Redesigning a minibinder against an ASCH domain-containing protein

The target was an ASCH domain-containing protein from Bacteria candidate phyla.

Target sequence: MTERRPQLKFLKDQVGFVLDGKKTLEPRPRSHQWIDRLSDAEEIELTYGPRFAAPKVFARAKIEGIEVRPFDTVTQKDLEQISRGWEDKTPEEFAQVHNEWYAKELAKGYPVVWVYFKVLETFED

Starting minibinder: MEEVLRRHLRGLGRLYDRYPAAREKVRNAQERIERFLARRERERGQRLSAGSRRRAARRARVLAGDFFYIVYMIAQAERRQ

All the structures and binding effects described here were computed, and none was measured.

The first mutant, D66F, was a better predicted binder than the starting design. The aspartate, on the binder's third helix, had only grazed the target's H32 and V68, whereas phenylalanine settled against H32, I35, V68 and P111. This largely nonpolar patch probably suited an aromatic ring better than a charge that prefers water. The mutant became the running best.

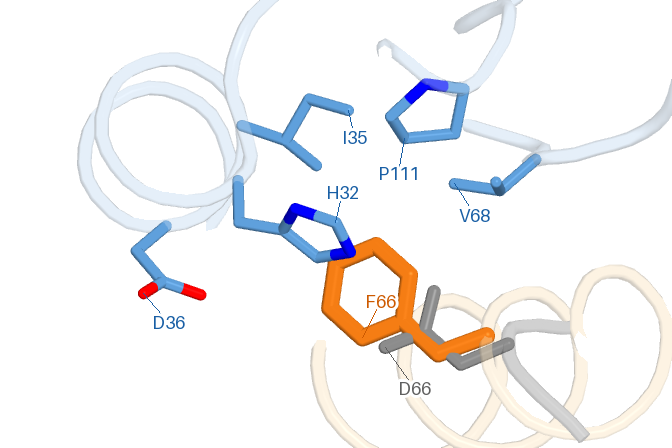
D66F among target residues H32, I35, D36, V68 and P111, with the old side chain in gray, the new one in orange and the target's residues in blue. The close-ups each come from a single predicted structure, whose polar contacts are dashed; only those that persist from model to model count as bonds in the text.

R32Y/R55N brought a large predicted loss, and the mutant could not be placed reliably on the target. R32, on the binder's second helix, had formed a salt bridge with the target's D36, and R55, on the third, had formed one with E42. Losing both positive charges opposite an acidic surface was a plausible cause, though their shares could not be separated.

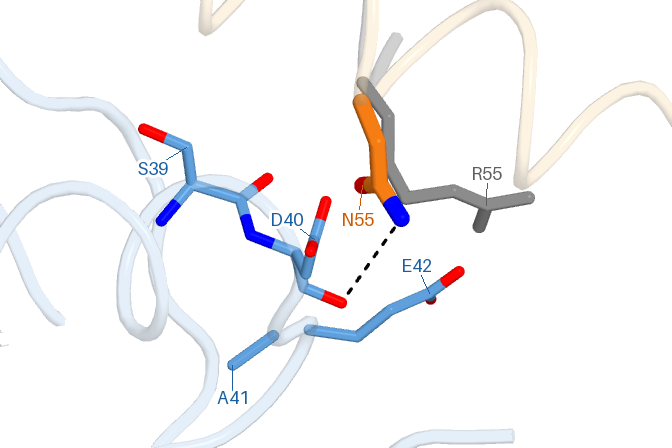
R55N beside target residues S39, D40, A41 and E42.

F66K came out behind in the prediction. The lysine hydrogen-bonded to the target's H32 and made a salt bridge with D36, but gave up the ring's contacts with I35, V68 and P111. The new polar bonds apparently did not repay the lost nonpolar packing, and F66 stayed.

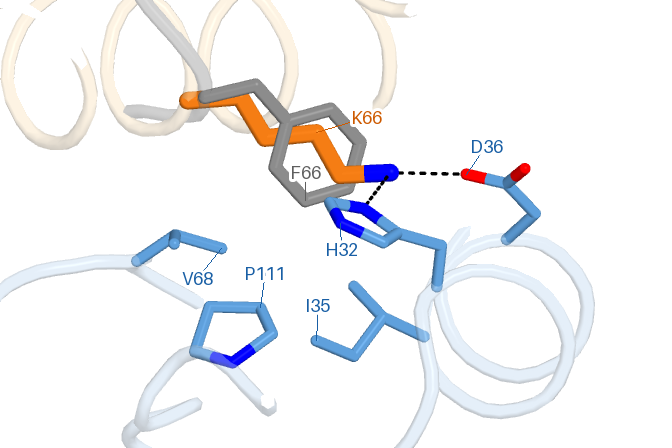
F66K with target residues H32, I35, D36, V68 and P111.

N28D/R59K was predicted to bind better. On the binder's second helix, position 28 went from no lasting contact to brushing the target's H32. On the third, lysine kept the arginine's salt bridges to the target's D36 and D40 and its hydrogen bond to the D36 backbone, while trading packing against D36 for a hydrogen bond to S39. That bond may have helped, although neither replacement was tested alone. Both were carried forward, despite lost contacts from the binder's F68 and Y69 to the target's T73 and V68, respectively.

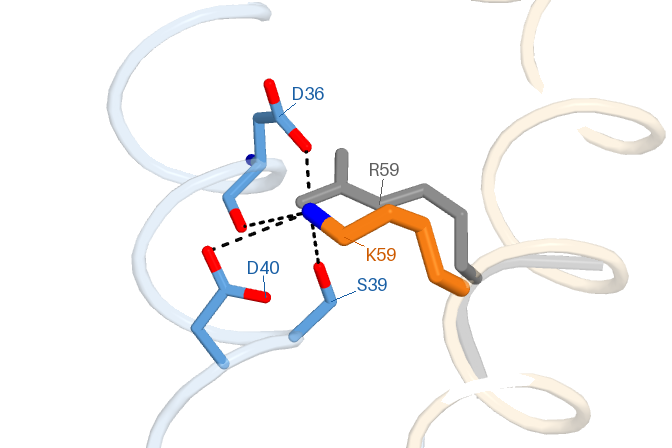
R59K facing target residues D36, S39 and D40.

Y72M, farther along the third helix, was a poorer predicted binder. Methionine still lay against the target's P70, but the tyrosine's hydrogen bond to the target's D72 was gone. The hydroxyl, or the fit of a flat ring against proline, may have been what mattered. Tyrosine was retained.

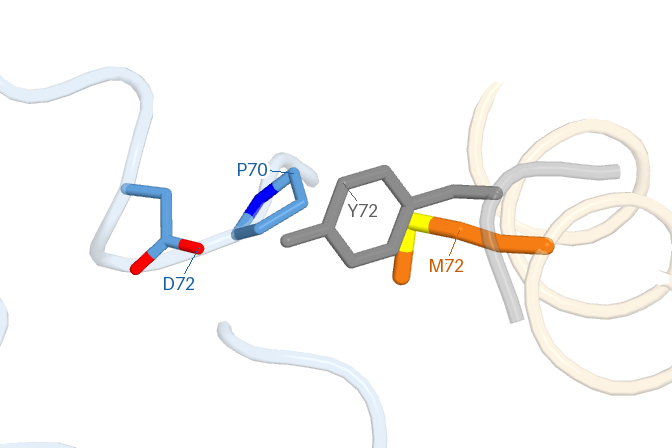
Y72M next to target residues P70 and D72.

R32K/K59R fell far behind in the prediction, although both replacements preserved charge. The salt bridges to the target's D36 and D40 survived. However, position 32 no longer leaned on the target's H32, position 59 lost its hydrogen bond to S39, and the binder's R55 stopped packing against E42. Arginine and lysine differ in reach and in the shape of their charged tips, which seemed to matter here.

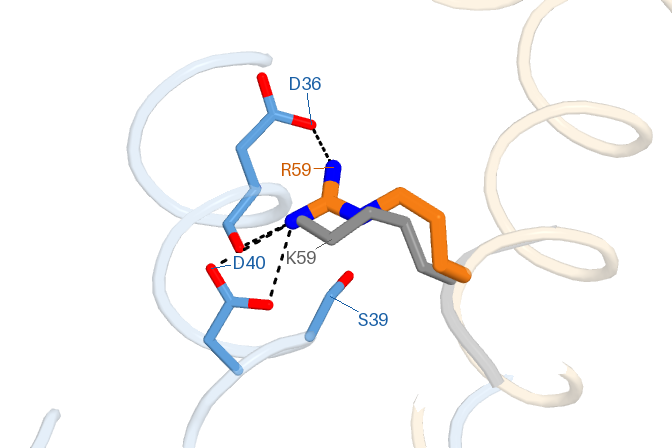
K59R with target residues D36, S39 and D40.

R61H/Y69W, both on the third helix, gave a predicted gain and became the running best. Position 61 stayed peripheral, skimming the target's E67 as well as I66. Tryptophan covered the same target residues as tyrosine, R69, P70, P111 and V112, without the hydrogen bond to the V112 backbone. Elsewhere, the binder's D28 gained a hydrogen bond to H32 and its R32 settled against D36, while F66 lost touch with V68. The broader ring may have fitted the prolines better, but the contacts did not single out a cause.

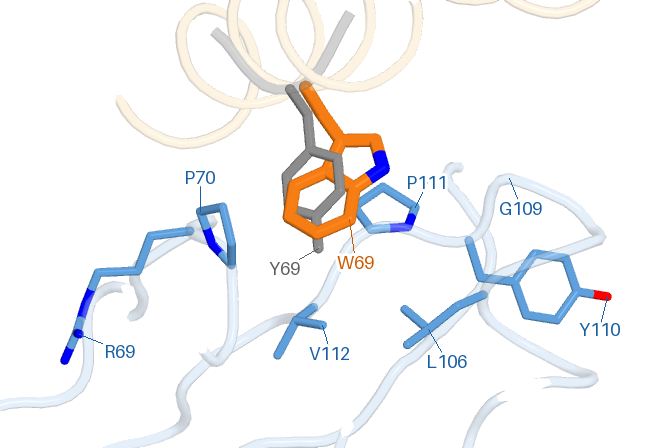
Y69W among target residues R69, P70, L106, G109, Y110, P111 and V112.

K25F/V62P was predicted to bind much worse, and no dependable bound arrangement emerged. K25, on the binder's second helix, had hydrogen-bonded to the backbone of the target's K108 and touched G109. The binder's V62 had nestled against I35, S39 and I66. Phenylalanine cannot make that side-chain hydrogen bond, and proline tends to disrupt a helix, so either could have been responsible.

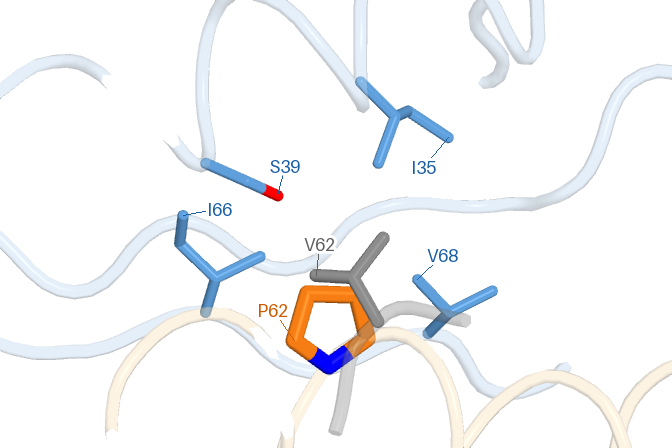
V62P near target residues I35, S39, I66 and V68.

For K59R/W69F, the result was a large predicted loss. Arginine kept the salt bridge to the target's D40 but none of lysine's bonds to D36 or S39. Phenylalanine touched the target's P70, Y110 and P111, letting go of R69 and V112. New contacts from the binder's V62 and F66 to V68, and from its Y72 to D72, evidently did not compensate. Arginine at 59 had again accompanied a poorer prediction, though again with a partner.

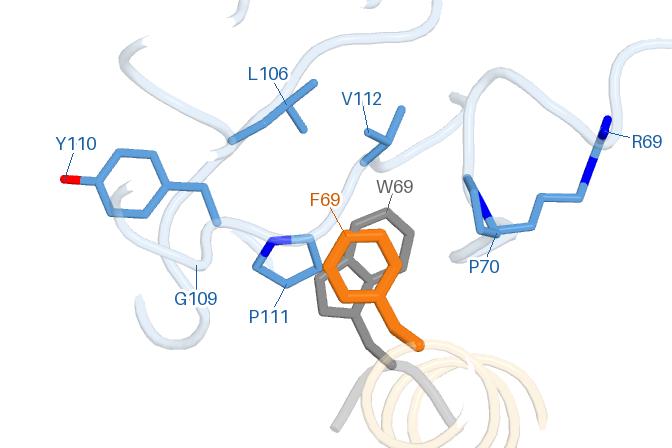
W69F among target residues R69, P70, L106, G109, Y110, P111 and V112.

R32Y/Y72F came out far behind in the prediction, with its position on the target uncertain. The binder's R32 had stretched along the target's H32, Q33 and D36, forming a salt bridge with the last. By now the binder's Y72 only rested against P70, something phenylalanine could plausibly do too. That cast suspicion on R32Y, as did the similar outcome of R32Y/R55N, without isolating it.

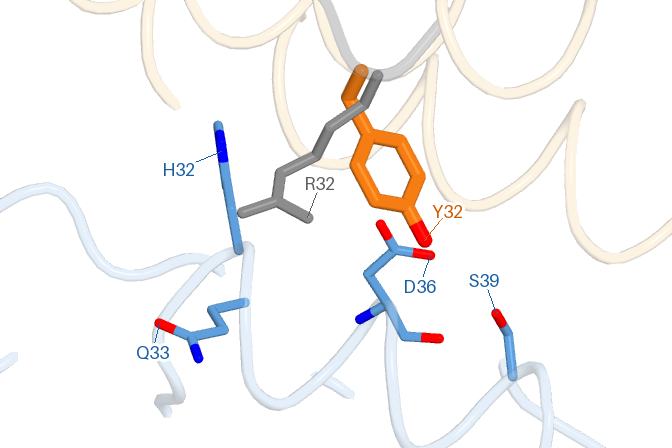
R32Y, laid onto the earlier design's pose, with target residues H32, Q33, D36 and S39.

R54I/K59Q was a much poorer predicted binder. Isoleucine, on the third helix, lost the salt bridge to the target's E42 and found no stable substitute. Glutamine touched the target's S39 and hydrogen-bonded to D40, but could not reproduce lysine's salt bridges. The binder's K25 and D28 also lost their contacts, while F66 picked up V68 and W69 picked up L106. Neutral side chains were probably a poor match for this acidic stretch.

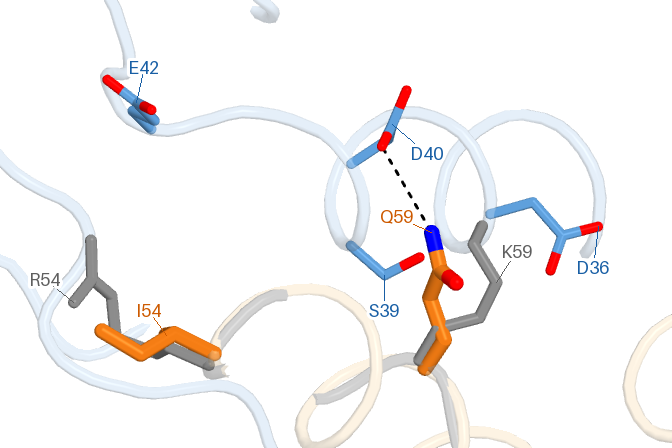
K59Q and R54I opposite target residues D36, S39, D40 and E42.

R32K/F66Y also produced a large predicted loss. Lysine held the salt bridge to the target's D36 without arginine's packing along H32, Q33 and D36. Tyrosine hydrogen-bonded to D36 and touched H32 and V68, but left I35 and P111. The binder's K25 and D28 disengaged as well. The hydroxyl may have drawn the ring out of its nonpolar site, although R32K could also have accounted for the loss.

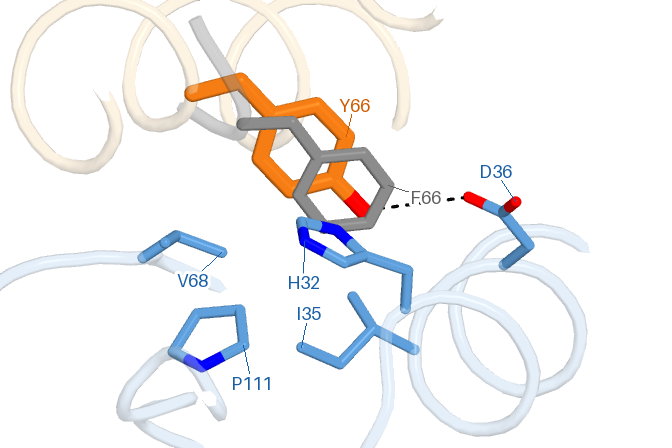
F66Y with target residues H32, I35, D36, V68 and P111.

With R58I/F66L, predicted binding was much worse and no trustworthy complex was obtained. R58, on the binder's third helix, had lain against the target's S39, I63 and I66 and hydrogen-bonded to the backbone at A41 and I63. Isoleucine has no side-chain donors for such bonds, and leucine offers less flat surface than phenylalanine to the target's H32, I35 and P111. Either change might have undermined the fit.

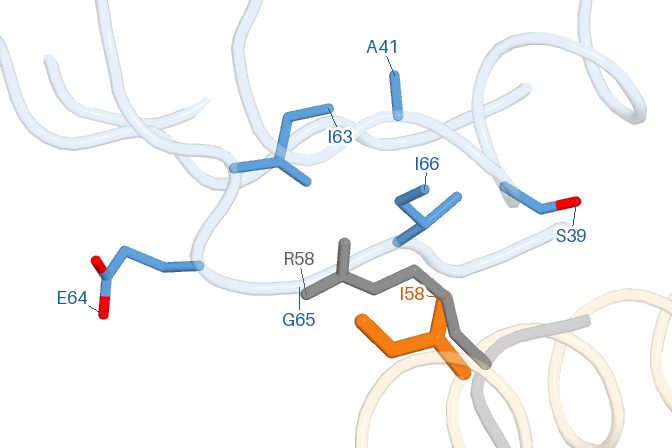
R58I near target residues S39, A41, I63, E64, G65 and I66.

R54Y/W69D trailed the running best by a wide margin in the prediction. Tyrosine gave up the salt bridge to the target's E42 for a glancing contact with E64. Aspartate retained only P111 from the target surface that tryptophan had covered, and the binder's K25 and R58 lost hydrogen bonds to the target backbone. A small, charged side chain was probably ill suited to the proline-rich patch, though the lost salt bridge may have contributed too.

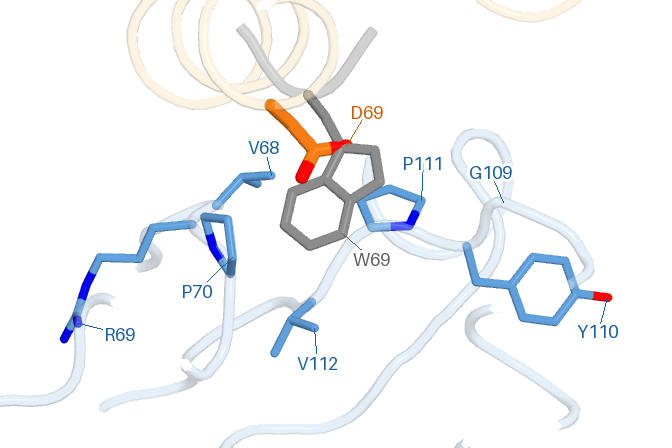
W69D among target residues V68, R69, P70, G109, Y110, P111 and V112.

H61Y/G65K came out ahead in the prediction. Both third-helix positions had made only faint contact with the target strand running through I66, E67 and V68. Tyrosine now lay against E67 and hydrogen-bonded to the V68 backbone, while lysine rested on V68, although the binder's V62 lost I66. The longer side chains seemed to bridge a gap, and replacing glycine may also have steadied the helix. The pair entered the running best together, with the credit undivided.

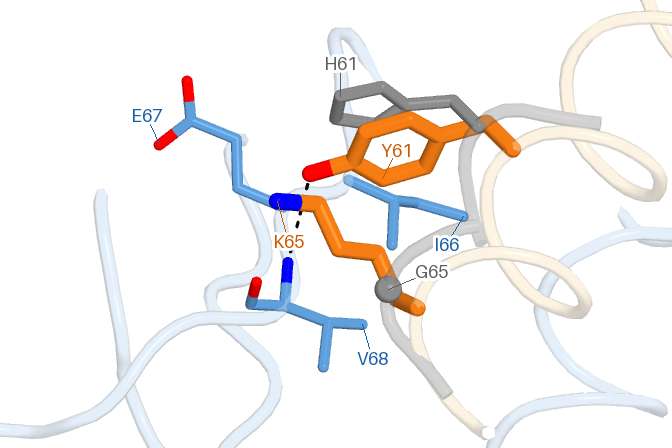
H61Y and G65K along target residues I66, E67 and V68.

F66W on its own was a much poorer predicted binder. Tryptophan kept the target's H32 but contacted Q33 and D36 in place of I35 and P111. Its neighbors shifted too: the binder's D28 switched its hydrogen bond from H32 to Q33, R32 lost H32, W69 gained it, and K25 left G109. The larger ring was probably too bulky for the site phenylalanine had filled.

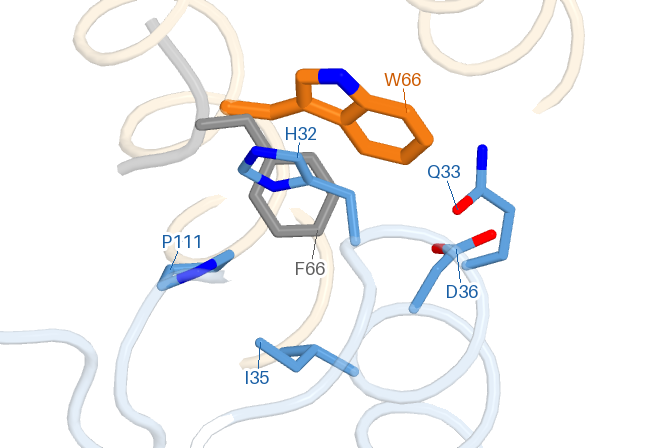
F66W with target residues H32, Q33, I35, D36 and P111.

F66W/W69M was likewise predicted to bind far worse than the running best. Tryptophan at 66 again missed the target's I35 and P111, lying against H32 and D36. Methionine touched H32 and P111 but abandoned R69, P70, Y110 and V112, and the binder's K25 came away from the target. A slimmer neighbor thus did not rescue F66W.

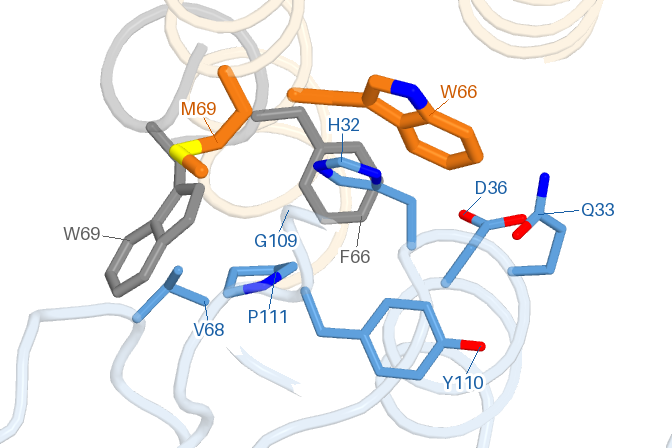
W69M and F66W among target residues H32, Q33, D36, V68, G109, Y110 and P111.

F66E led to a large predicted loss. Glutamate touched and hydrogen-bonded to the target's H32 but made no contact with I35 or P111. The binder's W69 gained a hydrogen bond to the G109 backbone, while K25 and D28 lost theirs to the target. Leaving the nonpolar patch uncovered, and placing a negative charge near the target's D36, were both likely costs.

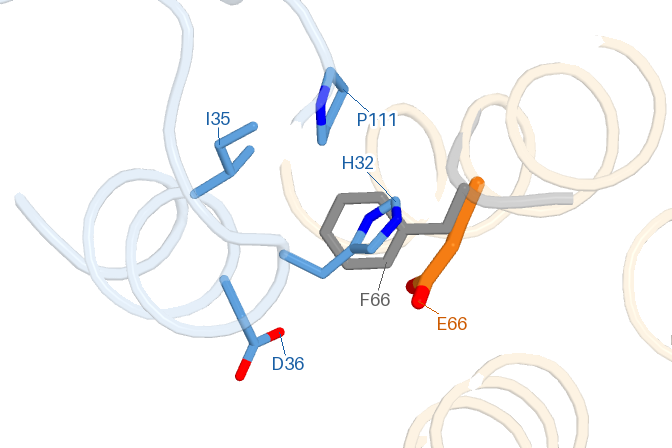
F66E beside target residues H32, I35, D36 and P111.

F66H/M73H came out well behind in the prediction. Near the end of the third helix, histidine at 73 touched the target's G109 just as methionine had. Histidine at 66 hydrogen-bonded to the target's H32 but lost I35 and P111, and the binder's D28 and R32 lost their hold on H32. The resemblance to F66E suggested that a polar residue at 66 was the main problem, although M73H was not tested separately.

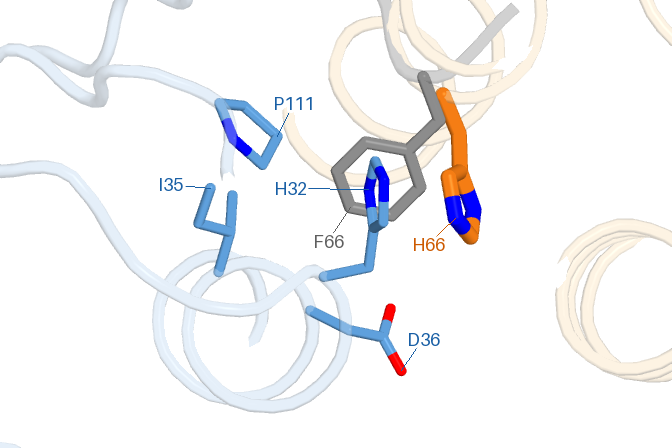
F66H beside target residues H32, I35, D36 and P111.

The best design overall was the one reached with H61Y/G65K. Relative to the start it carried N28D/R59K/R61Y/G65K/D66F/Y69W, and it was a far better predicted binder, with a confidently modelled interface.

Final minibinder: MEEVLRRHLRGLGRLYDRYPAAREKVRDAQERIERFLARRERERGQRLSAGSRRRAARKAYVLAKFFFWIVYMIAQAERRQ

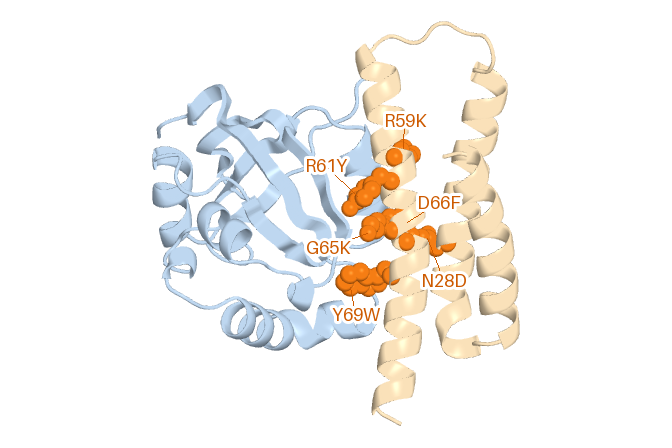
The whole final complex, with the target in pale blue, the binder in pale orange and the side chains that differ from the start as orange spheres.

The predictions for this target favor an aromatic core on the binder's third helix. The clearest preference is for phenylalanine at 66, against the target's H32, I35 and P111, where charged residues and the larger tryptophan all did worse as single replacements. Tyrosine at 72 is favored over methionine beside the target's P70. Tryptophan at 69 appears to suit the broad surface formed by the target's R69, P70 and Y110 to V112, although it was only tested alongside other changes.

With the same caveat, the predictions favor positive charges facing the target's acidic residues: arginine at binder position 32 for D36, lysine at 59 for D36, S39 and D40, and arginines at 54 and 55 for E42. They also favor Y61 and K65 reaching the target's E67 and V68, V62 against I35, and D28 and K25 bonding to H32 and the K108 backbone. The changes to avoid, on this computed evidence, are neutralizing the basic residues, R58 included, treating arginine and lysine as interchangeable, putting proline within the third helix, and trading the nonpolar packing at 66 for a polar bond.